Shaping a two-helix interface against a nonstructural protein

A phenylalanine sits on a strand of our target, a nonstructural protein, in a site that runs from nonpolar strand residues across to a helix bearing arginine and lysine. Against it we place a helical minibinder of 92 residues. All the structures and binding effects here are model predictions, and none is an experimental finding.

The target sequence is: MINEIYAIYDQATKAFVQFVPCMNERVANMTFEKLFKDKRLNVPMLYDYPNTFDVYCLGTFDDNTGIFENLPQHLLLLNFGSFAD

The starting binder is: SEEAKELKRQIKNIEKIMESIKEMADVVKDLIQDVEEELEEAKEEEGEDSEKVKELKENLEDLREQYKADHKMLKPLNARLDALEDELAELQ

Modelled complex:
């Protein structure tokens, strides 16, 4: 199966801080909302300034071959500010 | 050596990826429980043929599939980790 690779982007530091594999966008949206609302992310600034953190799809992982592939461009999924309000 | 440093870096990266997958599997497990409870409530309140029950069943199916995928992903990552550790051992 192909998993999509999502990562949390910190706009202030311009760095990716968390890696999350999800089979599709539906699972990704549910997962990131759960992570935010249950405060399970070890990124304290995210809970104070959620609007400065994005989720991008970076690429894929094939669990049959073990091969990671990058997307030619990272695709924005969501911004954590959307869960705060 | 530079080869050993690079191998150690790759090993650490694979270990971090595997740990993240294990943590996310726990999150997905909790999501499955949440959706199962929501589904039972929706069946009682809106009936088994409602659009809400249909949507919750689709979410639950995807989440259960994700949970299996999380554990399946660990197998090729473990194999890659073992290969890197063997290569590092031969340099030392």
């Amino acid at each position: 199966m192909i998993n999509e690779i999502y990562a949390i982007y910190d706009q202030a530091t311009k760095a990716f801080v968390q890696f999350v594999p999800c089979m599709n966008e539906r699972v990704a949206n549910m997962t990131f909302e759960k992570l935010f609302k249950d405060k399970r992310l070890n990124v304290p600034m995210l809970y104070d300034y959620p609007n400065t953190f994005d989720v991008y799809c970076l690429g894929t992982f094939d669990d049959n071959t073990g091969i990671f592939e990058n997307l030619p461009q990272h695709l924005l999924l969501l911004n954590f500010g959307s869960f705060a309000d | 050596s530079e080869e050993a440093k690079e191998l150690k870096r790759q090993i650490k990266n694979i270990e971090k990826i595997m740990e993240s997958i294990k943590e996310m599997a726990d999150v997905v497990k909790d999501l499955i429980q949440d959706v199962e409870e929501e589904l039972e409530e929706a069946k009682e309140e809106e009936g088994e043929d409602s659009e809400k029950v249909k949507e919750l069943k689709e979410n639950l199916e995807d989440l259960r599939e994700q949970y299996k995928a999380d554990h399946k992903m660990l197998k090729p990552l473990n194999a890659r980790l073992d290969a890197l550790e063997d290569e590092l051992a031969e340099l030392q």

Each step makes one or two substitutions in the current lead, which at first is this starting binder.

We begin with glutamate 58 to aspartate, on the binder's second helix, where the glutamate forms a salt bridge with the target's Arg26. According to the structural model, binding is essentially unaffected, and the lead stays. The shorter aspartate hardly reaches Arg26, so this bridge seems dispensable.

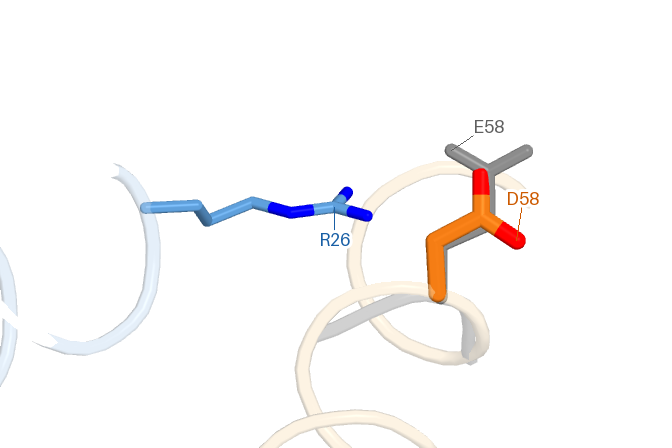
Glutamate 58 to aspartate beside target Arg26, with the old side chain gray, the new one orange and the target blue. The close-ups each come from a single predicted structure, whose polar contacts are dashed; the text counts only contacts that most of the models share.

Next come valine 27 to glutamine and aspartate 62 to threonine. The valine, on the first helix, lies against the target's Lys34, Leu35 and Arg40; the aspartate, on the second, bonds with its Asn24 and Arg26. Relative to the current lead, the pair seems to strongly disfavor complex formation and is dropped. Gln27 hydrogen-bonds to the target's Arg40 backbone, and Thr62 meets its Val27 and Met30. Lost packing and lost salt bridges could both contribute.

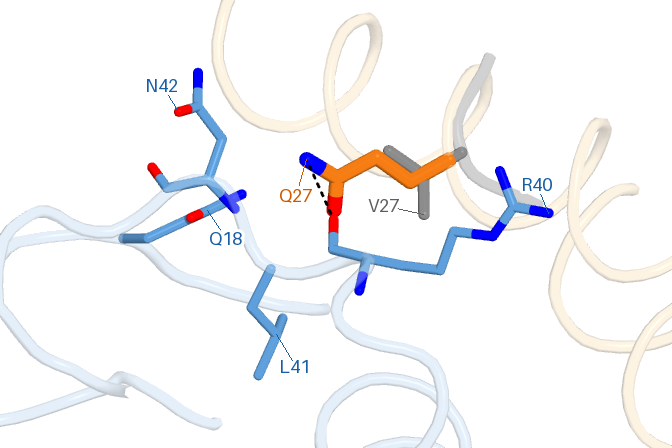
Valine 27 to glutamine near target Gln18, Arg40, Leu41 and Asn42, with the old binder overlaid on the new pose.

Now we change that valine alone, valine 27 to isoleucine. The variant is predicted to perform worse than the lead, which we retain. Isoleucine touches the same target residues, so the contacts offer no explanation; perhaps room is limited.

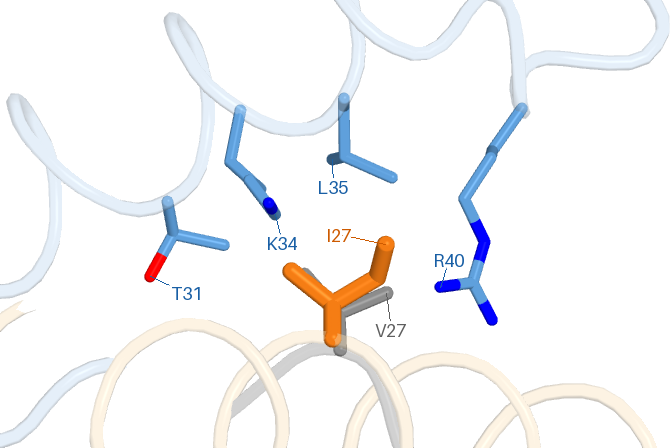
Valine 27 to isoleucine among target Thr31, Lys34, Leu35 and Arg40.

Take leucine 31 to tryptophan with leucine 63 to glutamate. Both leucines rest on the target's Met30, and the first also on its Thr31 and Lys34. The model says binding decreases, so neither is kept. Trp31 shifts toward the target's Leu35 and hydrogen-bonds to its Asp38, while Glu63 pairs with its Lys34. The salt bridges from binder Asp34 and Glu58 disappear, suggesting a disturbed fit along the target helix.

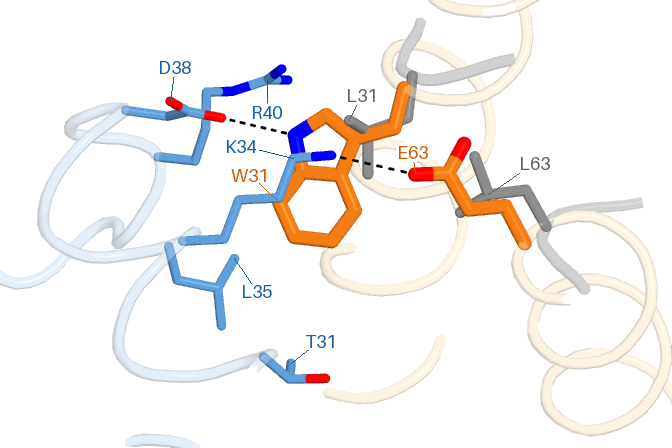
Leucine 31 to tryptophan and leucine 63 to glutamate near target Lys34, Leu35 and Asp38, with the old binder overlaid.

Over at the strands, we try isoleucine 21 to phenylalanine and leucine 77 to phenylalanine. The isoleucine touches the target's Pro21, the leucine its Phe61 and Phe68. Predicted complex formation seems unaffected, and the lead stands. Phe21 only grazes the proline and Phe77 finds no lasting partner, so larger rings apparently add no packing here.

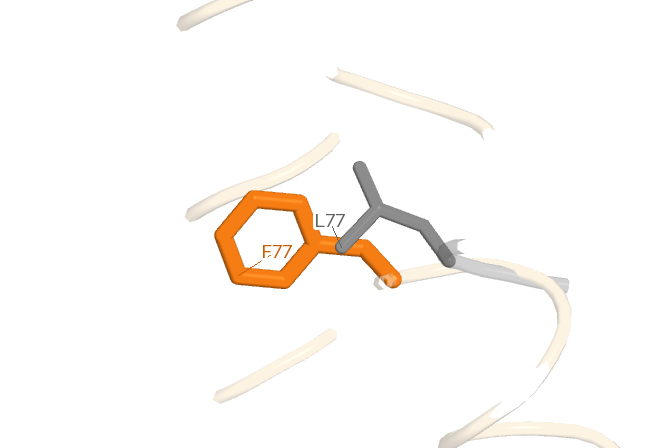
Leucine 77 to phenylalanine, with the old binder overlaid and no target residue close enough to draw.

We return to leucine 31 to tryptophan, now alone, replacing the contact with the target's Met30, Thr31 and Lys34. In the model it performs far worse than the lead and is discarded. The ring lies against the target's Lys34, Leu35 and Arg40, and the same salt bridges vanish. Tryptophan is probably too bulky, and Glu63 may have cushioned the earlier loss.

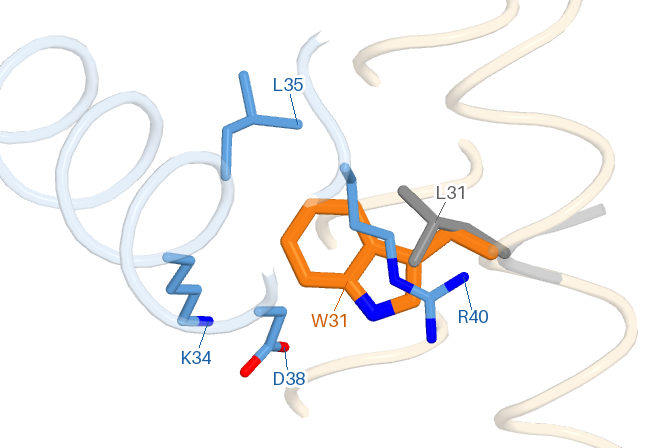
Leucine 31 to tryptophan near target Lys34, Leu35, Asp38 and Arg40, with the old binder overlaid.

The next step pairs asparagine 59 to tyrosine, beside the target's Met30, with aspartate 62 to asparagine, at its Asn24 and Arg26. Modelled binding is about the same, so the lead remains. Tyr59 keeps the methionine contact and hydrogen-bonds to the target's Thr31, while Asn62 settles on its Met23 and Val27. These contacts may offset the lost charge pair.

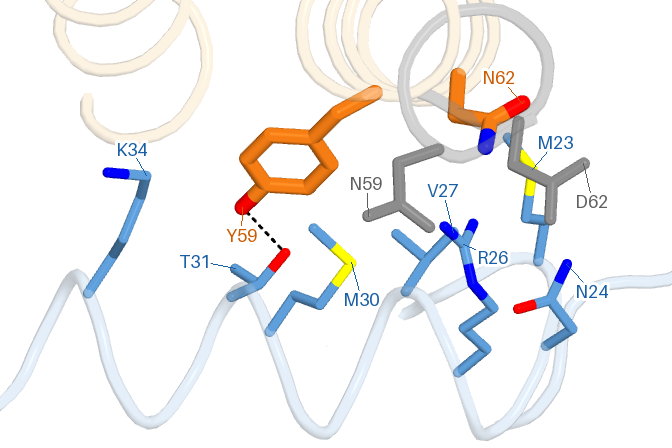
Asparagine 59 to tyrosine and aspartate 62 to asparagine near target Met23, Arg26, Val27, Met30 and Thr31.

Now consider isoleucine 17 to phenylalanine and proline 76 to threonine. The isoleucine, on the first helix, touches the target's Phe19; the proline, on the second, its Phe61. The pair is predicted to favor complex formation and becomes the current lead. Phe17 spans the target's Ile5, Pro21 and Phe68, a nonpolar patch suited to a ring. Thr76 hydrogen-bonds to the target's Asp63 backbone, and removing proline may also steady the helix. We cannot divide the credit.

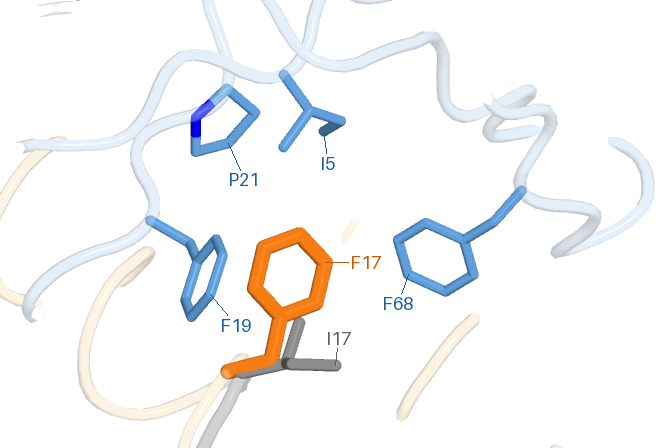
Isoleucine 17 to phenylalanine among target Ile5, Phe19, Pro21 and Phe68.

Lysine 5 to glutamate and glutamate 55 to asparagine alter binder residues with no persistent target contact. The variant is computed to perform on par with the lead and is set aside. Asn55 just brushes the target's Arg26, to which binder Asn59 gains a hydrogen bond; both substitutions are probably too peripheral to matter.

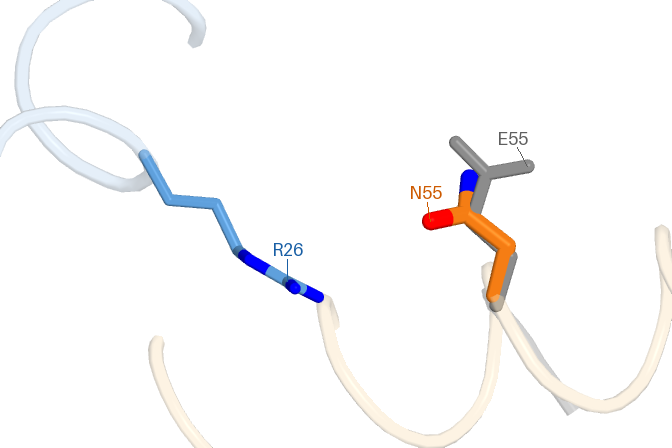
Glutamate 55 to asparagine near target Arg26.

Then we swap acids: aspartate 26 to glutamate, at the fringe of the target's Arg40, and glutamate 58 to aspartate, at the bridge to its Arg26. The model leaves binding about where it was, and we keep the lead. Each new acid only skims its arginine, again suggesting little depends on that bridge.

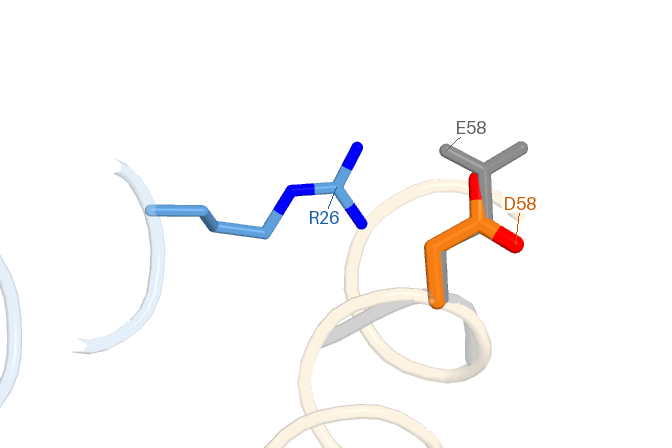
Glutamate 58 to aspartate beside target Arg26.

Next are leucine 63 to phenylalanine, on the target's Met30, and leucine 77 to tyrosine, on its Phe61. Complex formation seems strongly disfavored in the prediction, and both are dropped. The rings keep those partners, and Phe63 adds the target's Val27, but binder Phe17, Met24 and Leu31 each lose a contact. Either ring might be wedging the surfaces apart.

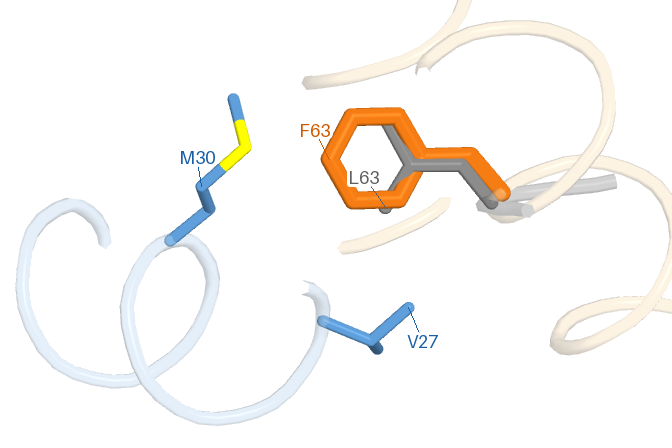
Leucine 63 to phenylalanine against target Val27 and Met30.

Glutamate 65 to arginine reverses a binder charge lying against the target's Met23. The variant's predicted performance matches the lead, which stays. Arginine touches the same methionine, so the side chain's carbon stem likely matters more than its charge.

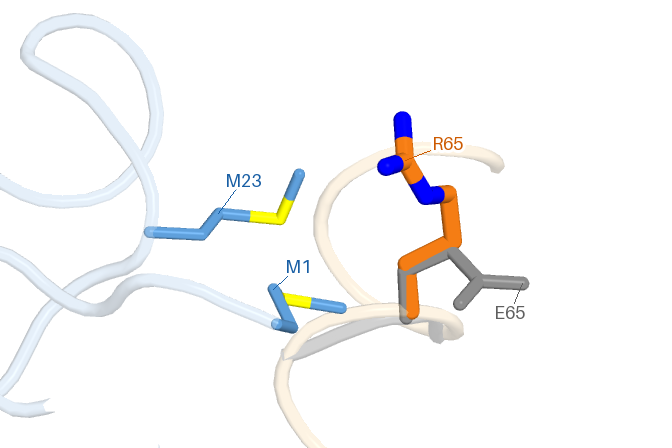
Glutamate 65 to arginine near target Met1 and Met23.

Now we try phenylalanine 17 to leucine with isoleucine 21 to tyrosine. Both old residues touch the target's Pro21, and the phenylalanine also its Ile5 and Phe68. According to the model, binding decreases, so the lead holds. Leu17 makes no stable contact, Tyr21 scarcely meets the proline, and binder Ser20 loses its hydrogen bond to the target's Phe19 backbone. Uncovering the nonpolar patch is a plausible cause, though tyrosine may contribute.

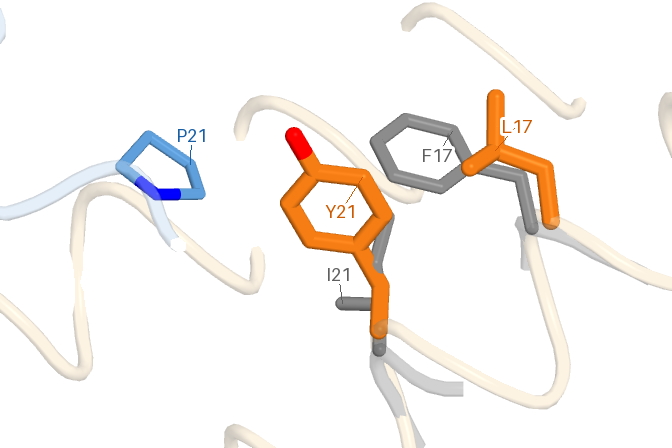
Phenylalanine 17 to leucine and isoleucine 21 to tyrosine near target Pro21, with the old binder overlaid.

Isoleucine 21 to valine trims the contact with the target's Pro21, while arginine 80 to methionine replaces a second-helix residue with no regular partner. Together they seem to favor the modelled complex, giving us a new lead. Val21 still reaches the proline, and Met80 lies on the target's Phe61 and Gly66. A flexible nonpolar chain plausibly suits that surface, although neither substitution is tested alone.

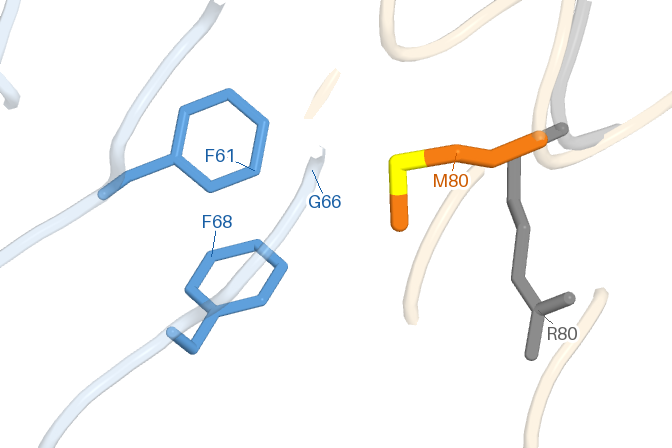
Arginine 80 to methionine near target Phe61, Gly66 and Phe68.

We follow with phenylalanine 17 to alanine and threonine 76 to glutamate. The ring sits on the target's Pro21 and Phe68, and the threonine bonds to its Asp63 backbone. The variant is predicted to perform far worse, and we discard it. Ala17 loses contact, Glu76 hardly touches the aspartate, and binder Leu77 and Met80 come away from the target's Phe61. An emptied patch and repulsion between acids are both likely costs.

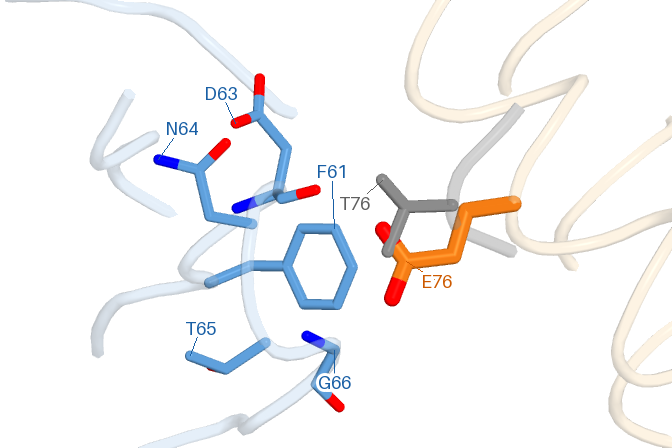
Threonine 76 to glutamate near target Phe61, Asp63 and Asn64.

Methionine 73 to leucine changes a second-helix residue touching the target's Asn3, Pro21 and Phe61. The model shows a large decrease in binding, so methionine stays. Leucine keeps the proline and phenylalanine but misses Asn3, and binder Gln66 loses its hydrogen bond to that asparagine. The site apparently needs methionine's unbranched reach.

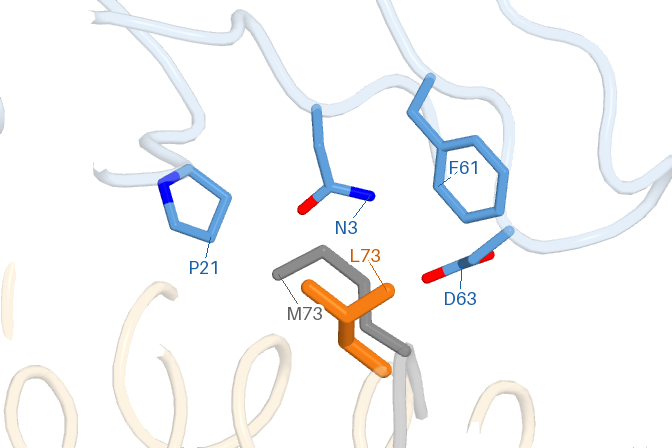
Methionine 73 to leucine among target Asn3, Pro21, Phe61 and Asp63.

Glutamate 23 to phenylalanine replaces a first-helix residue that only grazes the target's Gln18. It is predicted to favor complex formation and joins the lead. The ring covers the target's Leu35, while binder Met24 shifts from that leucine toward its Pro21 and Cys22, and binder Phe17 gains its Phe61. This wider nonpolar packing probably outweighs the few contacts lost.

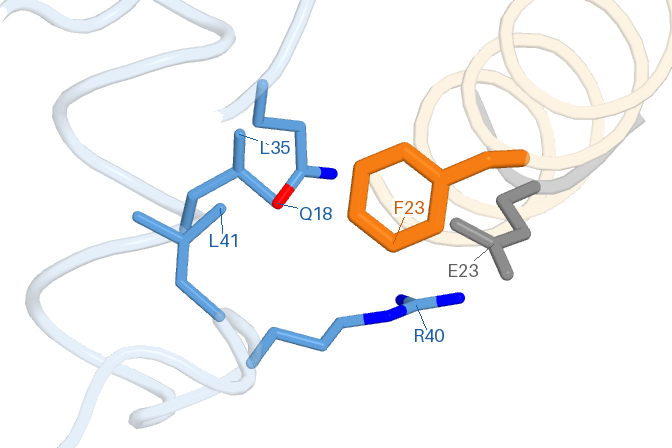
Glutamate 23 to phenylalanine near target Gln18, Leu35, Arg40 and Leu41.

Serine 20 to alanine removes a hydrogen bond to the target's Phe19 backbone, and comes with glutamate 55 to asparagine, at the edge of its Arg26. Computed performance is level with the lead, which we keep. Ala20 rests on Phe19 and Asn55 hydrogen-bonds to Arg26, perhaps an even trade.

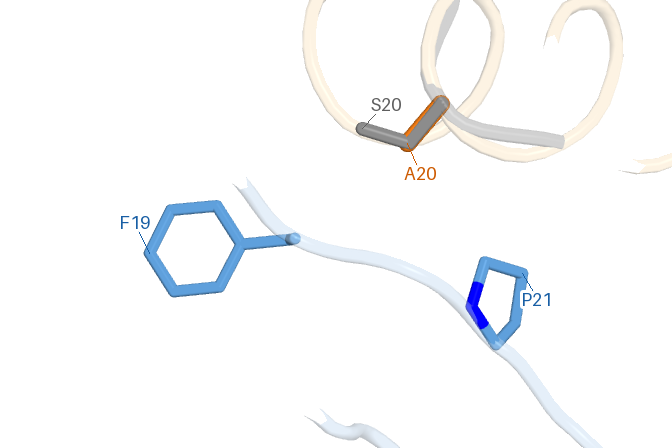
Serine 20 to alanine beside target Phe19 and Pro21.

Aspartate 62 to leucine replaces a residue that touches the target's Met23 and pairs with its Arg26; alongside it, glutamate 87 to lysine lies away from the interface. Predicted binding is about unchanged, and neither is adopted. Lys87 stays out of contact, while Leu62 leans on the arginine, so packing may stand in for the salt bridge.

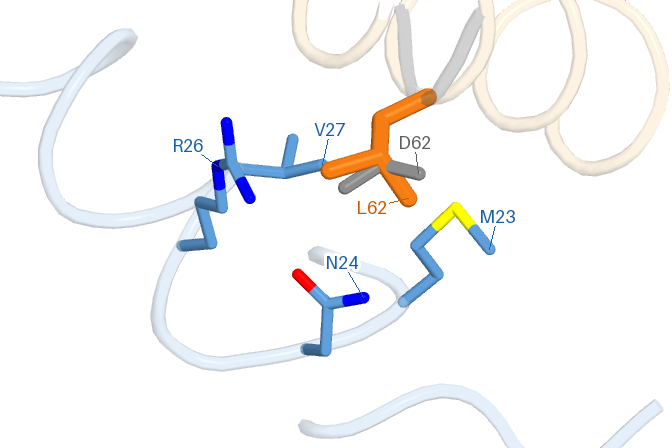
Aspartate 62 to leucine near target Met23, Asn24, Arg26 and Val27.

The best design overall therefore carries Phe17, Val21, Phe23, Thr76 and Met80. It is predicted to bind far better than the start, with a confidently modelled interface.

Its sequence is: SEEAKELKRQIKNIEKFMESVKFMADVVKDLIQDVEEELEEAKEEEGEDSEKVKELKENLEDLREQYKADHKMLKTLNAMLDALEDELAELQ

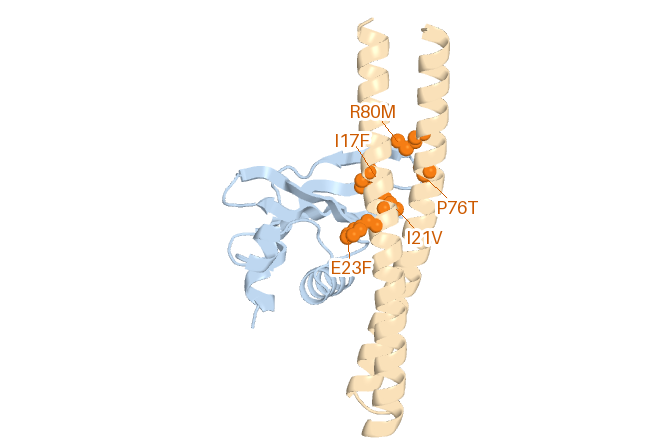
The final complex, with the target pale blue, the binder pale orange and the changed side chains as orange spheres.

So what does this target want? The predictions favor nonpolar cover over its strands: phenylalanine at binder position 17 across Ile5, Pro21, Phe61 and Phe68, and methionine at 73 reaching Asn3, Pro21 and Phe61. They also favor binder Met80 on the target's Phe61 and Thr76 at its Asp63 backbone, though each arrives with another substitution.

Along the target helix, they favor phenylalanine at binder position 23 on Leu35, with compact aliphatic residues nearby: valine at 27 and leucine at 31 and, less certainly, 63. Charges at binder positions 58, 62 and 65 look negotiable. The predictions argue against extra bulk at 27 or 31 and against leucine at 73. From paired substitutions, they also caution against shrinking 17, placing an acid at 76, or putting rings at 63 and 77 together.